User: The target is the toxin HicA from Chloroflexota: MTGLPPLKVREVVKGLQTLGFEKIRQKGGHAIFHHQDCRRALIPIHPAKTVSPYLLSDILKHLEIEENEFLRAAGRR

The starting antibody Fv, numbered sequentially along each chain, is: VH: QVQLQESGPGLVKPSETLSLTCTVSGFPVSKARWHWVRQAPGKGLEWLGVISPELDTGYNTPFTSRLTISVDTSKNQFSLKLSSVTAADTAVYYCARARGSSLDHWGQGTLVTVSS VL: EIVLTQSPDFQSVTPKEKVTITCRASQSVNLILHWYQQKPDQSPKLLIKHVSTLLSGIPSRFSGSGSGTDFTLTINSLEAEDAATYYCQQMFRSPSTFGQGTKLEIK

Predicted complex (target, then binder):
Amino acid sequence: MTGLPPLKVREVVKGLQTLGFEKIRQKGGHAIFHHQDCRRALIPIHPAKTVSPYLLSDILKHLEIEENEFLRAAGRR
Amino acid sequence: QVQLQESGPGLVKPSETLSLTCTVSGFPVSKARWHWVRQAPGKGLEWLGVISPELDTGYNTPFTSRLTISVDTSKNQFSLKLSSVTAADTAVYYCARARGSSLDHWGQGTLVTVSS
Amino acid sequence: EIVLTQSPDFQSVTPKEKVTITCRASQSVNLILHWYQQKPDQSPKLLIKHVSTLLSGIPSRFSGSGSGTDFTLTINSLEAEDAATYYCQQMFRSPSTFGQGTKLEIK
Repeated sequence: MTGLPPLKVREVVKGLQTLGFEKIRQKGGHAIFHHQDCRRALIPIHPAKTVSPYLLSDILKHLEIEENEFLRAAGRR
Repeated sequence: QVQLQESGPGLVKPSETLSLTCTVSGFPVSKARWHWVRQAPGKGLEWLGVISPELDTGYNTPFTSRLTISVDTSKNQFSLKLSSVTAADTAVYYCARARGSSLDHWGQGTLVTVSS
Repeated sequence: EIVLTQSPDFQSVTPKEKVTITCRASQSVNLILHWYQQKPDQSPKLLIKHVSTLLSGIPSRFSGSGSGTDFTLTINSLEAEDAATYYCQQMFRSPSTFGQGTKLEIK
């Protein structure tokens, strides 16, 4: 199981932007974030919602980002 | 355990296409992002571009019209083609694997000389 | 593009001394700044990712610090095997760029 706390969408977006991702488009209830090294992430963007620890863990694994590094980038560590 | 090895002609004539292959062992080429970086003799490192598992590419601005990076999954290789070369393209060329945004494995490099 | 300027270009150092190399970015790269070591006739080797995270197998005498535009690589007690050229790299914005390099030699 992941050691991630639930993060608000706003905090996940902050973490991604700190690590160099930019929102390139919105598609349905999701935003697509792109990095210049060609990594992509699909993030739910519903206001006031949290991203579950399991979903975030899967996103970070796909992006090859360590959980502690992401928490620092998001301002939670 | 991951190893990368560049191969290709060491000498290329001006105006022709420089073509290099990186052979990957110990890791599936389809499962990572792969970069090319070069270093002119006595100079620093210059990033050329990247290819993703989804076959998306990103190229350094001066190379966008001349550079192609591609993948051959059946041979577990990825390749670089640089067209219309000049003496300024003489360099050691490195292939590298990305982990996240950093380049954690590099090939040993191959010198390509552009000369008549 | 983001220019990375390293300082110094060259330094001759005595073993056991502390060495500091700086990298200054022309605009913020947040934490997406990496350090590589290149020994003569070898390919680059990743030492530190994301400013301060040492790669497995890298001696603890190496450390990194900084944020935004100003970054430092430190070698606390130089060993002879540390003679090399050191490069910073940003991968925050396209195109990725490297600093011009800092060459360390042993006196």

Expert: All structures and outcomes here are predicted rather than measured, and real binding may differ.

User: The first design is L:p.Phe92Tyr, with L: and H: marking the binder's light and heavy chains and target residues left unprefixed. L:Phe92 rests against Thr18, Leu19 and Gly20. Categorise the edit: affinity-enhancing, affinity-reducing or affinity-neutral.

Expert: Affinity-neutral, by prediction. Tyrosine keeps only the Gly20 contact, suggesting that the ring's other contacts are dispensable. The start remains the baseline.

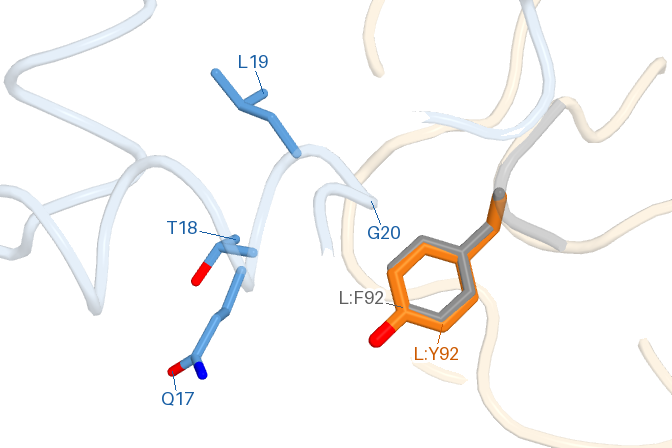
L:p.Phe92Tyr beside Thr18, Leu19 and Gly20, with the old side chain gray, the new one orange and target residues blue. Here and below, any dashes link polar atoms that lie close in one sampled model; the text follows the consensus of the predictions, so the two can differ.

User: H:Arg33 forms a salt bridge with Glu64 and lies against the like-charged Arg39. Would H:p.Arg33Lys bind more weakly than the baseline, or more strongly?

Expert: Far more weakly, the prediction says. Lysine keeps those contacts and adds one with Asp37, while L:Thr53 gains a hydrogen bond to Glu69. The contacts don't explain the drop.

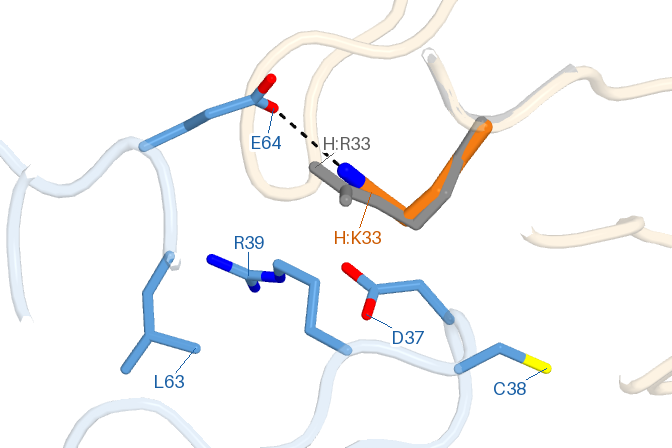
H:p.Arg33Lys with Asp37, Arg39 and Glu64.

User: L:Ser96 grazes Gln36. After L:p.Ser96Gln, does the antibody bind more or less avidly?

Expert: Apparently neither; modelled binding looks unchanged. Glutamine only skims Asp37. Elsewhere, gains such as a salt bridge from H:Arg33 to Asp37 may offset lost packing against Gln36 and Glu22.

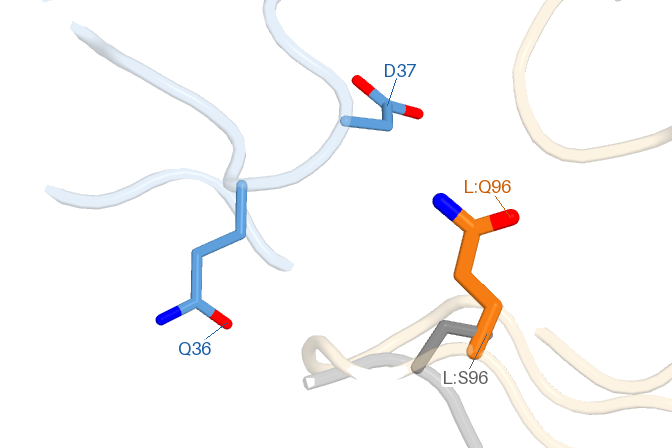
L:p.Ser96Gln near Gln36 and Asp37.

User: H:Val50 sits against Asp37, and H:Ala98 just reaches Glu64. Would I regret ordering H:p.Val50Asn with H:p.Ala98Asn?

Expert: Probably; predicted binding gets much worse. The antibody can't be placed reliably on the target, so there are no new contacts to read, and neither edit can be blamed alone.

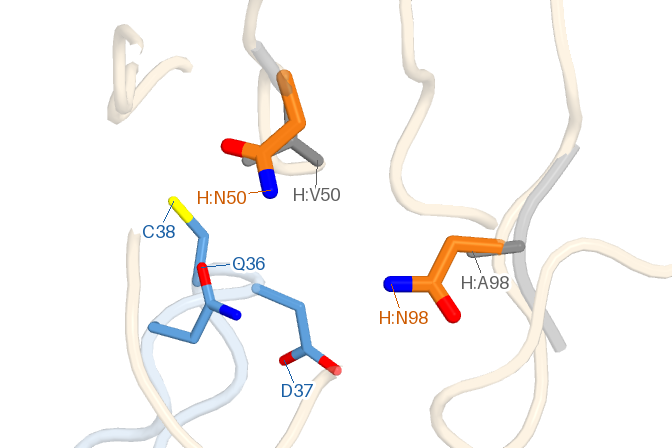
H:p.Val50Asn and H:p.Ala98Asn overlaid on the baseline's pose, with Gln36, Asp37 and Cys38.

User: H:Ser52 makes faint contact with Cys38. Is binding better after H:p.Ser52Arg, or not?

Expert: Better, yes, as computed. Arginine lies against Cys38 and hydrogen-bonds to its backbone, while H:Arg33 gains packing, a salt bridge and a hydrogen bond with Asp37. The longer side chain probably helps secure this stretch of the target. This design becomes the baseline.

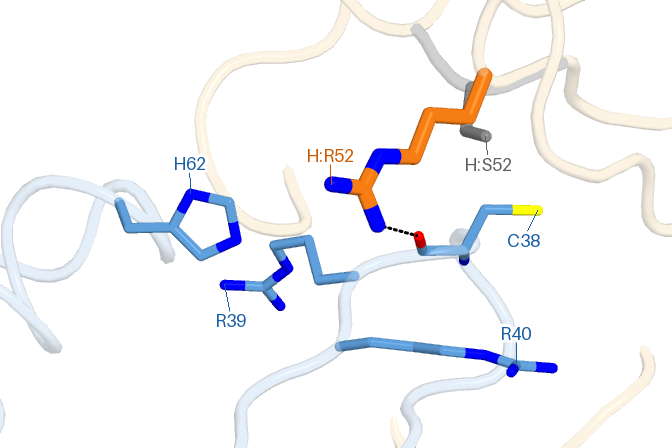
H:p.Ser52Arg with Cys38, Arg39 and Arg40.

User: H:Val50 contacts Asp37, and H:Ser101 lightly brushes His35, Asp37 and Arg39. Describe how H:p.Val50Glu with H:p.Ser101His binds compared with the baseline.

Expert: It is predicted to bind far more weakly, and no trustworthy arrangement of the complex emerges. Glutamate might repel Asp37, or histidine might crowd its neighbours, but the effects can't be separated.

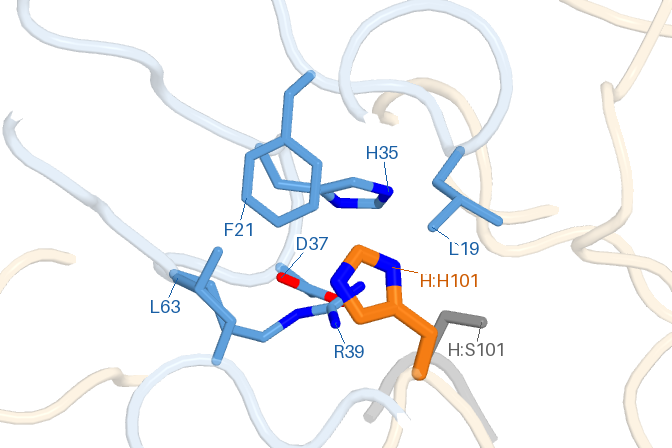
H:p.Ser101His overlaid on the baseline's pose, with His35, Asp37 and Arg39.

User: L:Leu31 only skims Thr18 and Arg72. How would you categorise the effect of L:p.Leu31Ile on affinity?

Expert: Neutral, as modelled. Isoleucine settles against Leu19, a hydrophobic contact that seems insufficient by itself. The baseline stays.

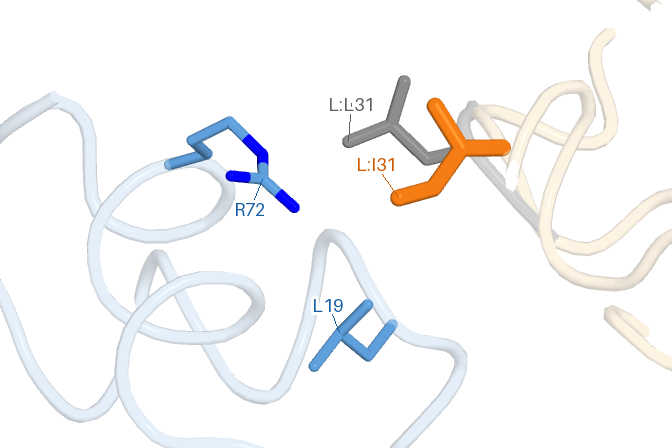
L:p.Leu31Ile near Leu19 and Arg72.

User: H:Arg52 holds Cys38, while L:Arg93 pairs with Glu22 and bonds to Gln36 through its own backbone. Would H:p.Arg52Val with L:p.Arg93Ala make binding weaker or stronger?

Expert: Much weaker, the prediction suggests. Valine still touches Cys38 but loses the hydrogen bond, and alanine keeps only the backbone bond to Gln36. H:Arg33 also loses some contact with Asp37 and Cys38. Removing either arginine's polar contacts could be responsible.

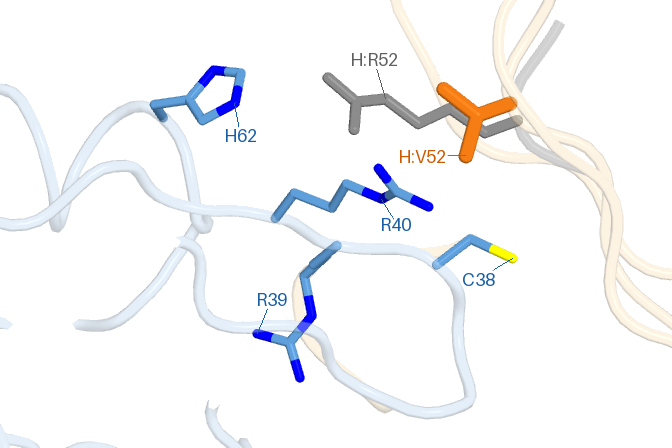
H:p.Arg52Val with Cys38, Arg39 and Arg40.

User: H:Gly58 scarcely meets Cys38. After H:p.Gly58Ala, is binding more or less avid?

Expert: Neither, it seems; computed binding holds steady. The added methyl group only grazes Gln36 and Cys38, probably too lightly to matter. L:Arg93 loses its backbone bond to Gln36.

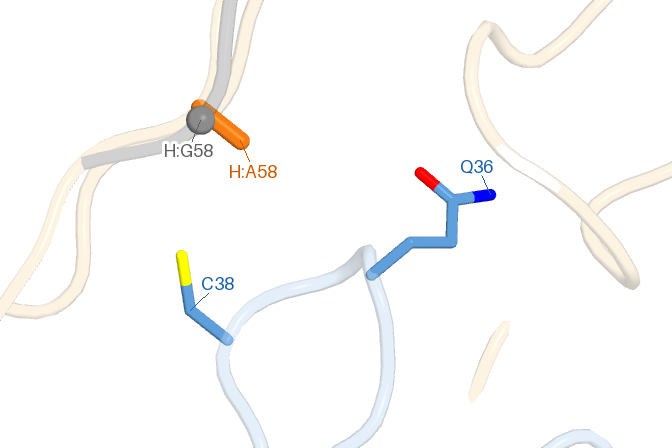
H:p.Gly58Ala beside Gln36 and Cys38.

User: L:Met91 leans on Gln36 and Asp37, and its backbone hydrogen-bonds to His35 and Gln36. Is L:p.Met91Ala something I'd regret ordering?

Expert: Not really; expected binding is about the same. The side-chain packing goes, as does the L:Arg93 bond to Gln36, but alanine keeps both backbone bonds. The main chain may matter more than the side chain here.

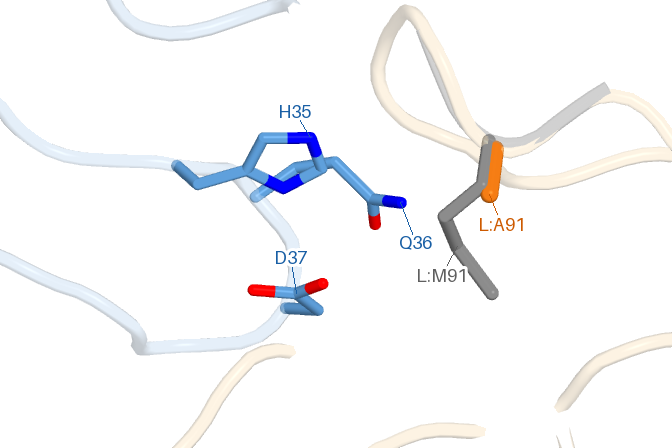
L:p.Met91Ala with His35, Gln36 and Asp37.

User: H:Asp56 hydrogen-bonds to His34 and touches Cys38, while H:Ser101 sits at the fringe of His35, Asp37 and Arg39. Is binding better after H:p.Asp56Gly with H:p.Ser101Asn?

Expert: No, it's predicted to be far worse. Asparagine gains a hydrogen bond to Arg39, but glycine loses His34 and hardly reaches Cys38. H:Arg33 and L:Met91 also shed contacts around Asp37. The cause could be the missing aspartate, the extra bulk at H:101, or both.

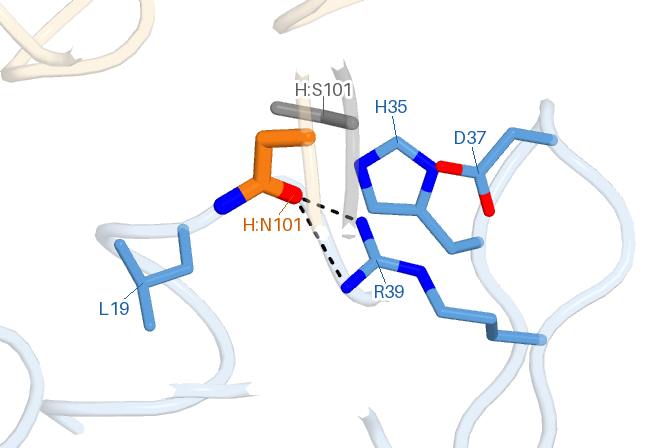
H:p.Ser101Asn among Leu19, His35, Asp37 and Arg39.

User: H:Gly58 has marginal contact with Cys38, as L:Leu31 does with Thr18 and Arg72. Describe how H:p.Gly58Asn with L:p.Leu31Ile compares with the baseline.

Expert: It is modelled to bind more tightly. Asparagine hydrogen-bonds to the backbone of Gln36, and isoleucine meets Leu19. Since the isoleucine alone is neutral, the gain likely comes from the asparagine's amide or from the pairing. Both edits join the baseline.

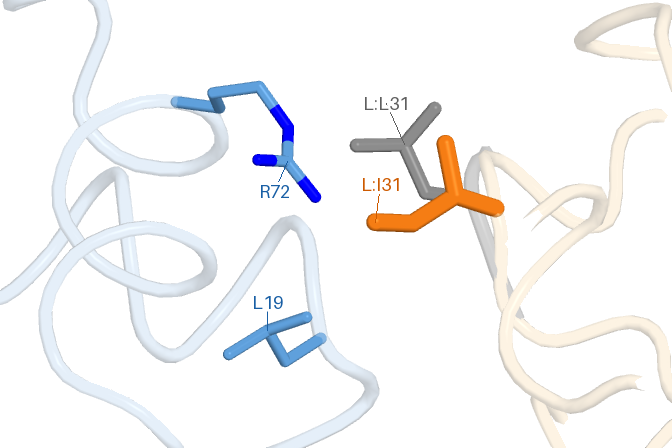
L:p.Leu31Ile in the paired design, with Leu19 and Arg72.

User: On this baseline, L:Met91 still bonds to His35 and Gln36 and rests on Gln36 and Asp37. Categorise L:p.Met91Ala here.

Expert: Affinity-neutral in the prediction. Alanine retains just the backbone bond to Gln36, and L:Arg93 loses its own. At Glu69, L:Lys49 gains a salt bridge while L:His50 loses packing. Methionine again seems optional, though the baseline keeps it.

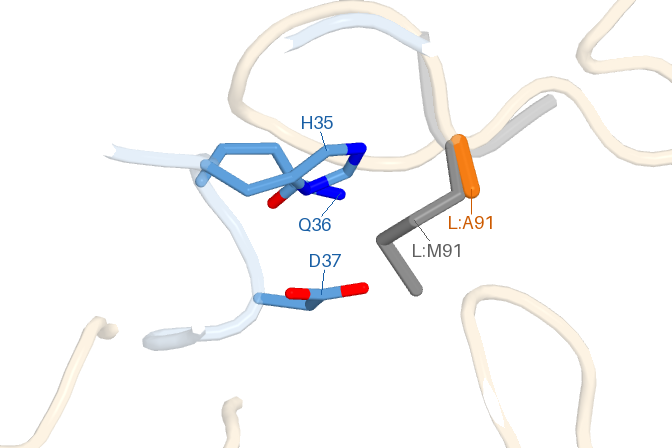
L:p.Met91Ala beside His35, Gln36 and Asp37.

User: H:Arg33 now lies along Asp37, Cys38 and Arg39, bonds to the Asp37 backbone, and forms salt bridges with Asp37 and Glu64. Would H:p.Arg33Gly weaken binding or strengthen it?

Expert: Probably neither; the predictions are roughly equal. Glycine makes no lasting contact, but H:Arg52 gives up its bond to the Cys38 backbone and takes over Arg39 and Glu64. That substitute is absent from the lysine design, which may explain the contrast. The baseline keeps H:Arg33.

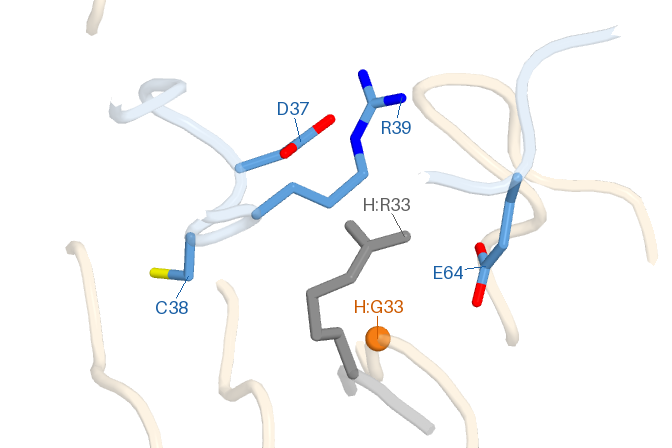
H:p.Arg33Gly with Asp37, Cys38, Arg39 and Glu64.

User: L:Ile32 presses against Leu19. After L:p.Ile32Val, does the antibody bind more or less avidly?

Expert: More avidly, going by the prediction. Valine touches Leu19 too, so the contacts offer no explanation, though a smaller side chain may fit more easily beside L:Ile31. The edit enters the baseline.

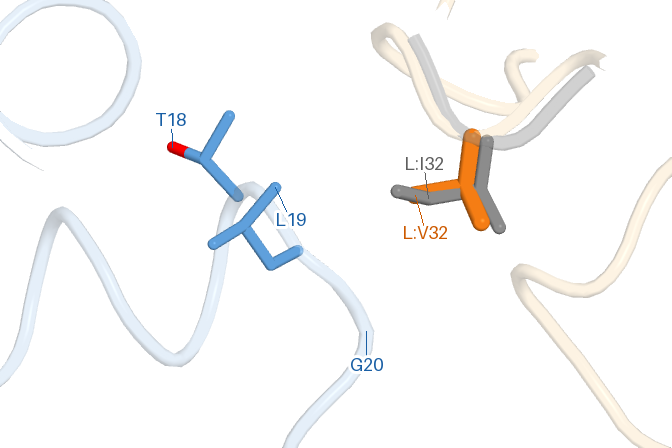
L:p.Ile32Val near Thr18, Leu19 and Gly20.

User: L:Met91 engages His35, Gln36 and Asp37, and L:Ser94 lies against Gln36. Would I regret ordering L:p.Met91Ala with L:p.Ser94Gly?

Expert: Not really; computed binding is essentially unchanged. Alanine keeps a backbone bond to His35, glycine only brushes Gln36, and L:Arg93 loses its bond there. Gln36 appears to have contacts to spare. Neither edit is carried forward.

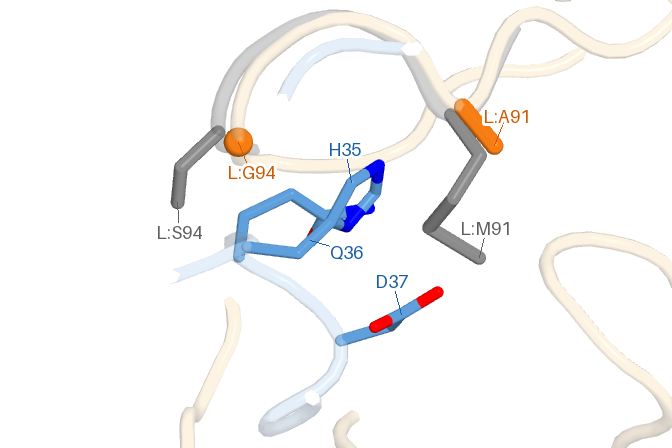
L:p.Met91Ala and L:p.Ser94Gly with His35, Gln36 and Asp37.

User: Which design is best overall?

Expert: The one carrying H:p.Ser52Arg, H:p.Gly58Asn, L:p.Leu31Ile and L:p.Ile32Val. It is predicted to bind far better than the start, with a confidently modelled interface: VH: QVQLQESGPGLVKPSETLSLTCTVSGFPVSKARWHWVRQAPGKGLEWLGVIRPELDTNYNTPFTSRLTISVDTSKNQFSLKLSSVTAADTAVYYCARARGSSLDHWGQGTLVTVSS VL: EIVLTQSPDFQSVTPKEKVTITCRASQSVNIVLHWYQQKPDQSPKLLIKHVSTLLSGIPSRFSGSGSGTDFTLTINSLEAEDAATYYCQQMFRSPSTFGQGTKLEIK

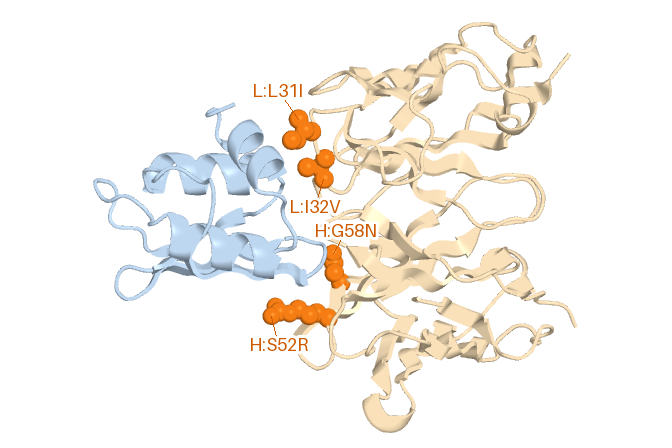
The final complex, with the target pale blue, the binder pale orange and side chains that differ from the start as orange spheres.

User: What does this target want from a binder?

Expert: The predictions favor polar side chains that reach its backbone between Gln36 and Cys38: arginine at H:52 and, alongside L:Ile31, asparagine at H:58. Leu19 suits branched hydrophobic residues, with valine preferred to isoleucine at L:32. Positive charges meet the target's glutamates, with L:Arg93 at Glu22, L:Lys49 at Glu66, and H:Arg99 and H:Arg33 at Glu64, where H:Arg52 can apparently stand in for H:Arg33. L:91, L:92, L:94 and L:96 tolerate the substitutions tried.

The predictions disfavor lysine at H:33, at least without H:Arg52. They also caution against polar replacements for H:Val50, larger residues at H:98 or H:101, and removing H:Arg52, H:Asp56 or L:Arg93, although those warnings rest on paired edits.